# An antibody Fv against a Rho-binding antiterminator: interface notes

## The site and the parent sequence

The target is a Rho-binding antiterminator from Flammeovirga; the sequence shown may be one domain of it. The site poses a mixed chemical problem. Its helices offer greasy surface at A22 and M23 beside the acids D16 and E19. The neighboring strands and loops add T43, L44 and I45, another acid (E51) and two lysines (K42 and K49). A binder has to cover the greasy parts without leaving the charges unanswered.

No binding has been measured for anything described here: structures and effects alike are computed.

Target sequence: MSENKNYKPIACATYDQYEIWAMHGTLLHFQLKNREIEAKIKTLIVEEKVEYAVLDNTEKVRLDEIVEVKEVKI

Starting Fv, the first parent sequence: VH: QVQLQETGGGLVQPGGSMKISCVTSGFNFNILFLSWVRQSPGKGLEWVAEIQNKFNGYTTYYAPSVKGRFTVSRDDSQNMVYLQMNNLRAEDTGIYYCAQLRRRTKAMAYWGQGTTVTVSS VL: DIVLTQTPLTLPVSPGQRATISCRASQSVLYFGINLLNWYQQKPGQPPKLLVHAANYLASGVPARFSGSGSGTDFTLTIHPVEPEDFATYYCQQSAGYPLTFGGGTKLEIK

Backbone model:
């Protein structure tokens, strides 16, 4: 049995910040467990009670797998 | 600068129809969920309808009091949300607000100034 | 429908005091560990303004003198200290079930 099945909702303030970034099209640096992604959040979705960010690079990332997010300065 | 602006309100007779509009600016409109909320002295604040974004299938929800009479729609190319109101009744009278719904909490974070709909003979 | 009952209907307070406004839901608004209960302030001639979402998370730009608390069916909005600009009507709203519903409002008045 994989621990990845047991989604825990992230903090409301963090979710709110992700939504704000998505609404403004902010370019972000995502730190995941084993990799990094530079992308914008295209939208947030819920599938089978799991919350995801859909990124503009086409990836779908579980919100509880994100370690850290920073704005990319231009 | 983020703005929502409702237009199209006015006086209409019972049984009549009216379409009101909400234009948004300062957002990536394609990700927004939007809601219509009305306010009247007799009923206070009443949620009316919701429309979700393209990535959520443009799903709609309606309050029981308006279901079958009202239709919410959106035009992503124009950053517009609409509310088509048919078979209007006196109890539909009120100020109609367009509001941005937050995804998780369905809190209404940004509101327009409202447009007044009066259903009267 | 989830009915929200706010008490009191009118709350007279003086600036500098603490104001406590109650919202009771007819059934639990707890959904996957999140209390789906939001608070708004409304002044005459203006739309509502979001103050608190998910029971206790302040919206951006809301002063720290506002706080929300509670779980399940019983929620409070606290203002301490009350400032002159805080005299307004306050509404709770739930999103745990459709239709989304609002409380009837609490008018905070100068004492």
């Amino acid at each position: 049995m994989s621990e990845n099945k047991n989604y825990k909702p992230i903090a409301c303030a963090t979710y709110d910040q992700y939504e704000i970034w998505a609404m403004h099209g902010t370019l972000l640096h995502f730190q995941l467990k084993n990799r990094e992604i530079e992308a914008k959040i295209k939208t947030l979705i819920v599938e089978e009670k799991v919350e995801y960010a859909v990124l503009d690079n086409t990836e779908k990332v579980r919100l509880d797998e994100i370690v850290e997010v920073k704005e990319v300065k231009i | 600068q983020v703005q929502l602006q409702e237009t199209g309100g006015g006086l209409v007779q019972p049984g009549g129809s009216m379409k009101i509009s909400c234009v948004t600016s300062g957002f990536n409109f394609n990700i927004l969920f939007l809601s219509w909320v009305r306010q009247s002295p007799g009923k206070g604040l009443e949620w009316v309808a919701e429309i979700q974004n393209k990535f959520n299938g443009y799903t709609t929800y309606y309050a029981p009091s308006v279901k079958g009479r009202f239709t919410v729609s959106r035009d992503d190319s124009q950053n517009m949300v609409y509310l088509q109101m048919n078979n209007l009744r006196a109890e539909d009278t009120g100020i109609y607000y367009c509001a941005q719904l937050r995804r998780r909490t369905k809190a209404m974070a940004y509101w327009g100034q409202g447009t007044t709909v009066t259903v009267s003979s | 429908d989830i009915v929200l009952t706010q008490t009191p209907l009118t709350l007279p307070v003086s600036p500098g005091q603490r104001a406590t406004i109650s919202c009771r839901a007819s059934q639990s608004v707890l959904y996957f560990g999140i209390n789906l209960l939001n608070w708004y302030q409304q002044k005459p001639g203006q739309p509502p303004k979001l103050l608190v979402h998910a029971a206790n998370y302040l919206a951006s730009g809301v002063p720290a003198r506002f706080s929300g608390s509670g779980s399940g069916t019983d929620f409070t909005l606290t203002i301490h200290p009350v400032e002159p600009e805080d005299f307004a009507t306050y509404y709770c709203q739930q999103s745990a079930g459709y239709p989304l519903t609002f409380g009837g409002g609490t008018k905070l008045e100068i004492k």

H: marks the binder's heavy chain and L: its light chain; residues without a prefix belong to the target. Numbering is sequential along each chain.

## CDR-H1, CDR-H2 and the arginines of CDR-H3

The first mutant is H:N53P/R104N. In the parent sequence, H:N53 in CDR-H2 hydrogen-bonds to T43. H:R104 in CDR-H3 forms a salt bridge with E51, lies against Y15 and hydrogen-bonds to the backbone of I10. The mutant is predicted to be very harmful, and the parent sequence stays. The model no longer settles on a reliable placement, so new contacts cannot be read. Neither proline nor asparagine can replace the lost charge opposite E51, a likely part of the problem.

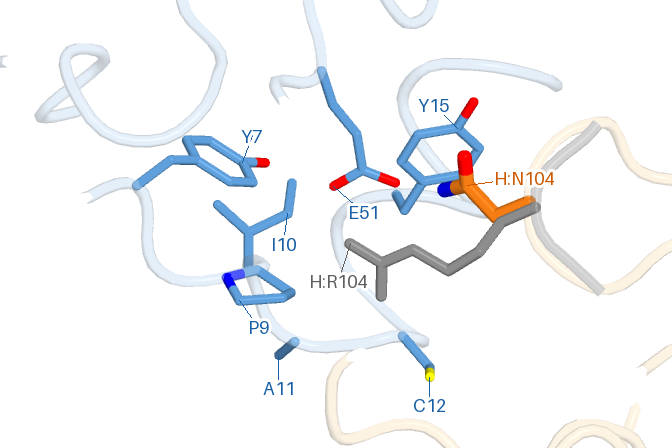
Close-up of H:R104N laid onto the parent pose, with the old side chain in gray, the new one in orange and target residues including Y15 and E51 in blue. Throughout, dashed lines are the polar contacts of just the one model drawn; the description keeps to bonds found in a majority of the models.

The next mutant is H:N28I/R103L. H:N28 in CDR-H1 lies on M23 and shares a backbone-to-backbone hydrogen bond with it. H:R103 touches Y15 and L44, hydrogen-bonds to the backbone of L44, and bonds to E19 through its own backbone. The pair is computed to be favorable and becomes the parent sequence. H:I28 keeps its bond and also reaches H24; H:L103 keeps the backbone bond to E19 and rests on E19 and L44, but leaves Y15. L:H53 now hydrogen-bonds to D16. Greasy side chains probably suit M23 and L44, though the two effects are not separated.

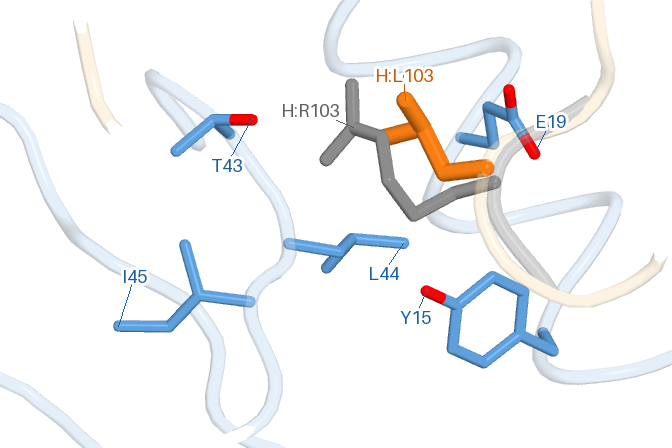
Close-up of H:R103L, with Y15, E19 and L44 among the target residues drawn.

Then comes H:I31V/F55W/R102L. H:I31 touches A22 and M23, H:F55 covers K42 and T43, and H:R102 forms a salt bridge with E19. The modelled interface improves, and all three mutations are carried forward. H:V31 keeps only A22, H:W55 holds the same two residues as before, and H:L102 lies against E19 without a salt bridge. These contacts do not explain the gain; tryptophan's larger aromatic surface may contribute.

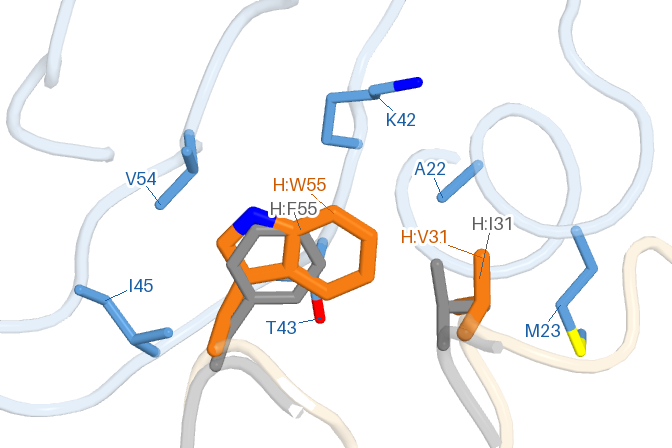
Close-up of H:I31V and H:F55W, with A22, M23, K42 and T43 among the target residues drawn.

## CDR-H1 and the light chain near K42 and K49

H:F27L/V31E/L:F32L/A54F changes both chains. H:F27 sits on M23 and H:V31 on A22. L:F32 in CDR-L1 touches Y7, P9 and K49, while L:A54 in CDR-L2 only grazes C12. This mutant is predicted to diminish binding strongly, and the parent sequence is kept. H:E31 gains a salt bridge with K42 but leaves A22; L:L32 retains only K49. H:L27 still meets M23, L:F54 covers C12, and L:Y57 picks up A13. Placing a charge beside greasy A22 may cost more than the salt bridge returns, but four mutations share the result.

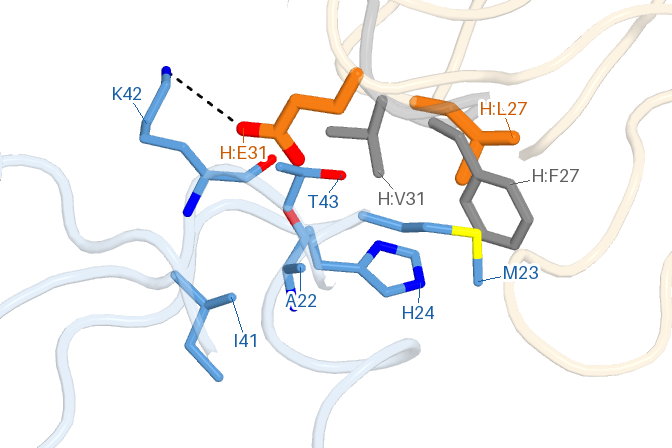
Close-up of H:V31E and H:F27L, with A22, M23, K42 and T43 among the target residues drawn.

In H:V31E/N56M/L:F32E, the glutamate returns at H:V31, which touches A22. H:N56 is only marginally near L44 and I45, and L:F32 again covers Y7, P9 and K49. The mutant is computed to be highly unfavorable and is not adopted. H:E31 pairs with K42 once more, H:M56 reaches I45, and H:W55 gains V54. L:E32 keeps K49 alone. The added contacts evidently do not rescue the model, and the shared V31E remains a suspect, although L:F32 also changes in both mutants.

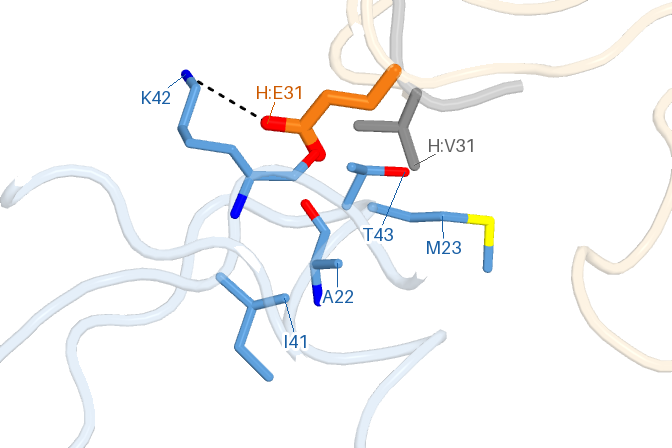
Close-up of H:V31E, with A22, M23, K42 and T43 among the target residues drawn.

H:L102H/L:F32Q replaces two greasy residues with polar ones. H:L102 lies on E19; L:F32 has the contacts already described. The mutant is predicted to be harmless, with no clear change, so the parent sequence stays. H:H102 hydrogen-bonds to E19. L:Q32 hydrogen-bonds to the backbone of K49 but loses Y7 and P9, and H:R104 gains contact with I10. The new polar bonds may offset the lost greasy contact.

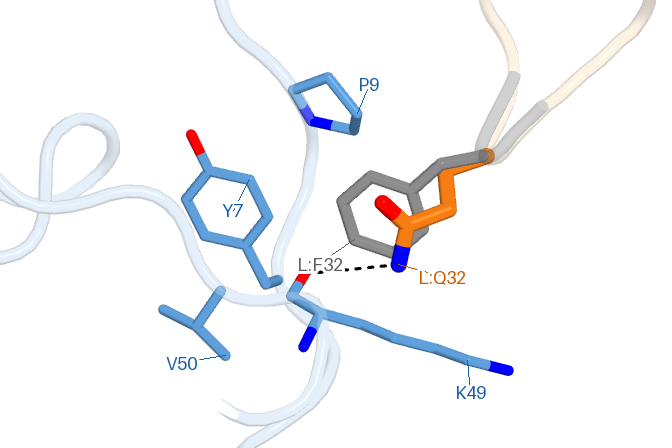
Close-up of L:F32Q, with Y7, P9, K49 and V50 drawn on the target.

H:G26H/F27L/L:F32W/Y57F follows. H:G26 comes only marginally near H24, H:F27 covers M23, L:F32 covers Y7, P9 and K49, and L:Y57 touches C12. Predicted binding is essentially unchanged, and the parent sequence is retained. L:W32 keeps all its old partners and adds V46, V50 and E51, while the other three positions keep theirs. A larger ring evidently fits here, but its extra contacts bring no visible net benefit.

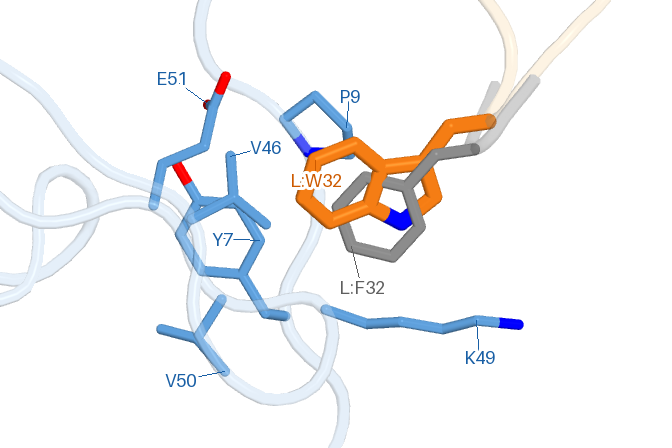
Close-up of L:F32W, with Y7, P9, K49 and E51 among the target residues drawn.

## The heavy-chain loops at M23, E19 and E51

In H:L32F/N56D/L102M/L:A96N, H:L32 starts on M23 and H:L102 on E19. H:N56 has only marginal contact with L44 and I45, and L:A96 in CDR-L3 has no steady target contact. The combination is predicted to be helpful and becomes the parent sequence. H:F32 stays on M23, and H:M102 now only skims D16 and E19. H:D56 and L:N96 have no steady contact. Elsewhere, H:V31 gains T43, including a bond from its own backbone, and H:W55 reaches V54. The broader aromatic face of H:F32 may suit M23, but no single mutation can be credited.

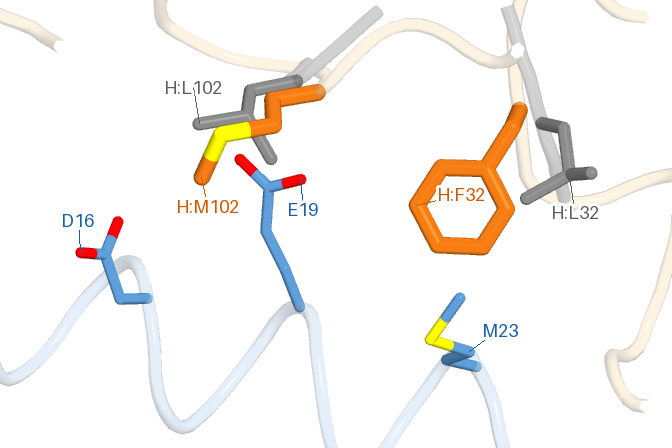
Close-up of H:L32F and H:L102M, with D16, E19 and M23 drawn on the target.

H:W55L/L103H/R104I alters three contact residues. H:W55 covers K42, T43 and V54. H:L103 lies on E19 and L44 and bonds to E19 through its backbone. H:R104 now adds a backbone bond to E19 to its contacts with I10, Y15 and E51. The modelled interface deteriorates severely, and the mutant is dropped. No dependable pose emerges. Isoleucine cannot pair with E51, a plausible contributor, but the cause is not isolated.

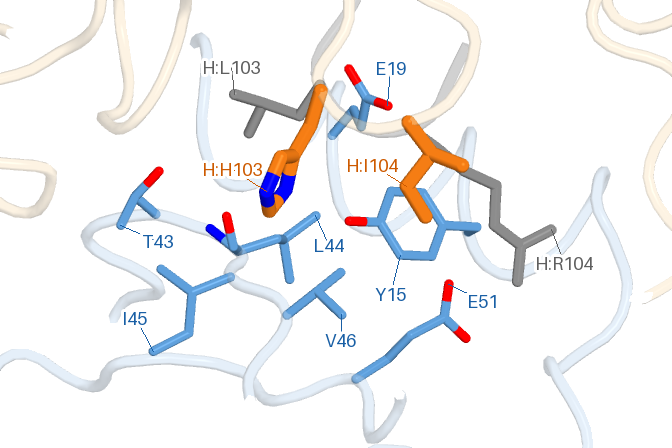
Close-up of H:R104I and H:L103H laid onto the parent pose, with Y15, E19, L44 and E51 among the target residues drawn.

H:L103H/R104I repeats two of those mutations and leaves H:W55 intact. The old contacts are the same: E19 and L44 for H:L103; I10, Y15, E19 and E51 for H:R104. It too is computed to be highly unfavorable, so the parent sequence stands. The placement is again unreliable. A large loss therefore does not require W55L, and the missing positive charge at position 104 remains a likely factor.

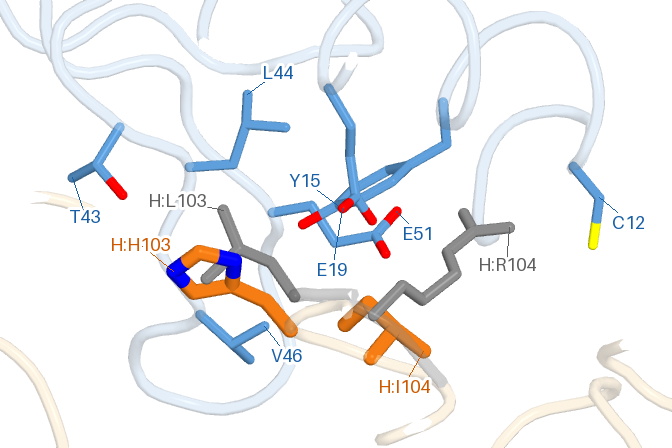
Close-up of H:R104I and H:L103H laid onto the parent pose, with Y15, E19, L44 and E51 among the target residues drawn.

## CDR-H1 on M23 and CDR-H3 on E51

H:I28L/Y110F/L:A54G makes small changes. H:I28 touches M23 and H24 and keeps the backbone bond to M23; H:Y110 in CDR-H3 also lies on M23, and L:A54 grazes C12. The mutant is predicted to be harmful, and the parent sequence is kept. H:L28 and H:F110 retain the listed contacts, while L:G54 loses its marginal one. The contacts do not account for the drop.

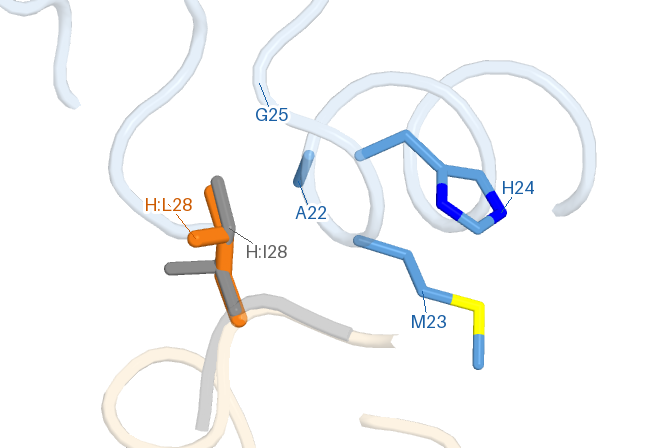
Close-up of H:I28L, with A22, M23, H24 and G25 drawn on the target.

H:F27N/R104F removes an aromatic ring from M23 and the arginine from I10, Y15, E19 and E51. It is predicted to diminish binding greatly and is set aside. The model gives no trustworthy placement. Phenylalanine could still meet Y15, but it carries no charge for E51; F27N may also contribute.

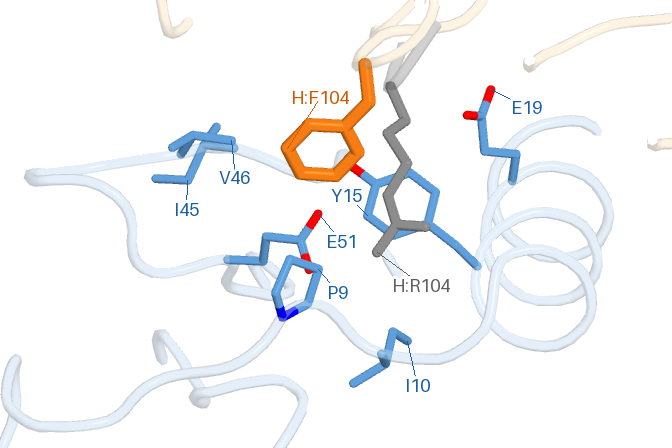
Close-up of H:R104F laid onto the parent pose, with I10, Y15, E19 and E51 among the target residues drawn.

H:F27I/N53L/R104H changes the contact with M23, the hydrogen bond to T43 and the arginine at E51. The result is computed to be strongly unfavorable, leaving the parent sequence in place. Once more, the pose is too uncertain to show new contacts. Histidine is shorter than arginine and often uncharged, so it is probably a weaker partner for E51, though three mutations share the loss.

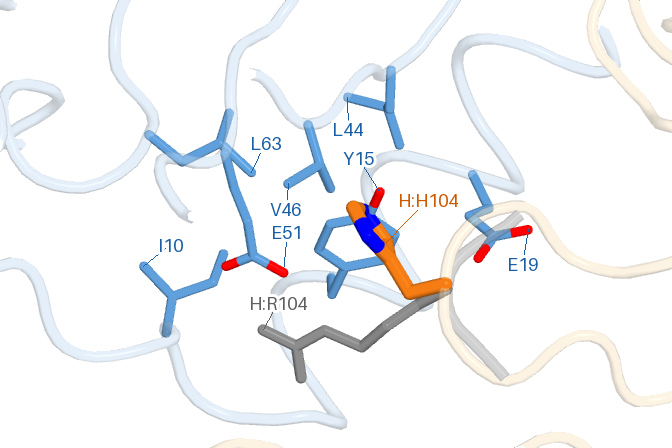
Close-up of H:R104H laid onto the parent pose, with I10, Y15, E19 and E51 among the target residues drawn.

H:I28F/L:F32Y changes one residue on M23 and H24 and another on Y7, P9 and K49. The modelled interface deteriorates markedly, and neither mutation is adopted. H:F28 keeps its contacts and adds G25. L:Y32 hydrogen-bonds to K49 but loses Y7 and P9, and H:W55 loses V54. Those losses may matter, but the contacts do not show which mutation is responsible.

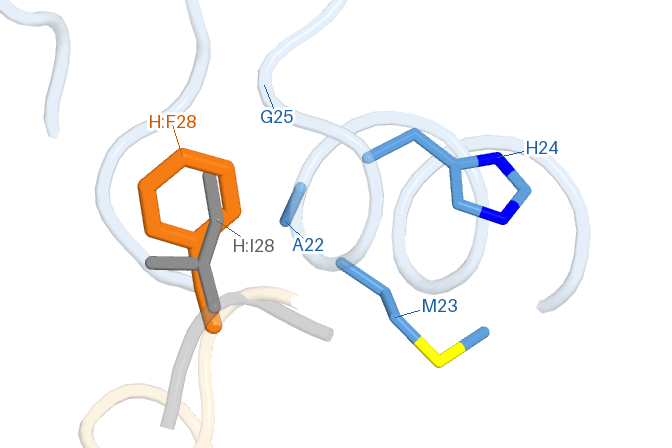
Close-up of H:I28F, with A22, M23, H24 and G25 drawn on the target.

H:I28L/R104E combines leucine on M23 and H24 with a reversed charge at I10, Y15, E19 and E51. It is predicted to be very harmful, and the parent sequence remains. The model finds no reliable pose. Glutamate would bring a negative charge towards E19 and E51, so repulsion is a likely reason.

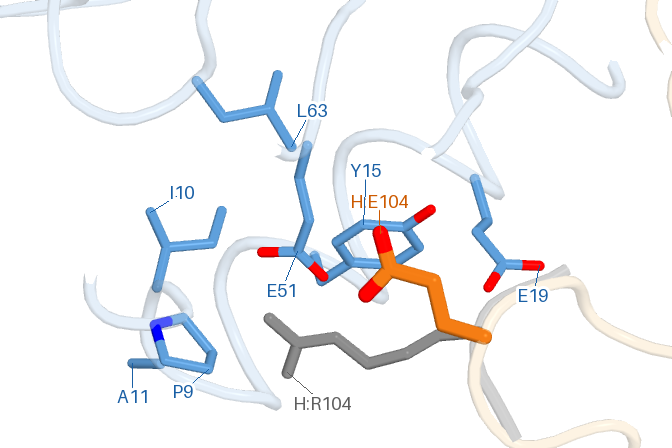
Close-up of H:R104E laid onto the parent pose, with I10, Y15, E19 and E51 among the target residues drawn.

The overall best is thus the parent sequence set by H:L32F/N56D/L102M/L:A96N, which also carries the earlier favorable mutations. It is predicted to be far better than the starting Fv.

Final Fv: VH: QVQLQETGGGLVQPGGSMKISCVTSGFIFNVFFLSWVRQSPGKGLEWVAEIQNKWDGYTTYYAPSVKGRFTVSRDDSQNMVYLQMNNLRAEDTGIYYCAQLMLRTKAMAYWGQGTTVTVSS VL: DIVLTQTPLTLPVSPGQRATISCRASQSVLYFGINLLNWYQQKPGQPPKLLVHAANYLASGVPARFSGSGSGTDFTLTIHPVEPEDFATYYCQQSNGYPLTFGGGTKLEIK

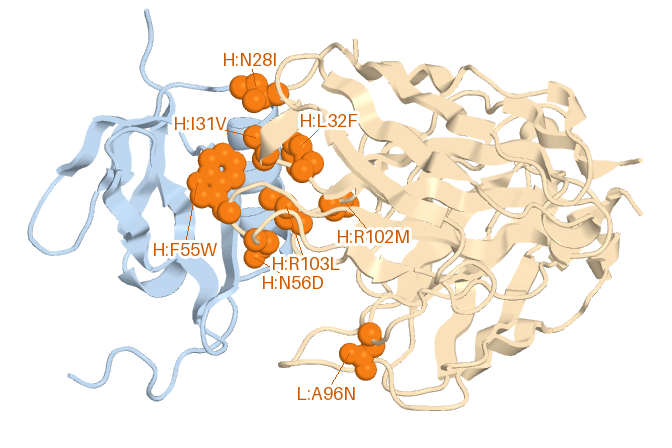
The whole final complex, with the target in pale blue, the binder in pale orange and the side chains that differ from the start as orange spheres.

## What this target wants from a binder

The predictions most consistently favor arginine at H:104, facing E51, Y15 and the backbone of I10. Asparagine, isoleucine, phenylalanine, histidine and glutamate all appear in mutants with large predicted losses. Each has company, so the case is strong but not isolated.

Around M23, they favor a greasy surface: isoleucine at H:28 and phenylalanine at H:32, beside H:F27 and H:Y110. Leucine at H:27 is tolerated in one combination. At H:31, small, greasy valine beside A22 looks safer than glutamate, despite the latter's salt bridge with K42.

Tryptophan at H:55 suits K42 and T43 in the best model, while H:N53 supplies a hydrogen bond to T43; replacements at both were tried only in company. Leucine at H:103 fits E19 and L44. H:102 is more permissive, since the salt bridge to E19 can be given up.

On the light chain, L:F32 covers Y7, P9 and K49. Tryptophan and glutamine are tolerated there in their combinations, while leucine, glutamate and tyrosine occur only in poor ones. The main things to avoid are losing the positive charge opposite E51 and assuming that every added contact improves predicted binding.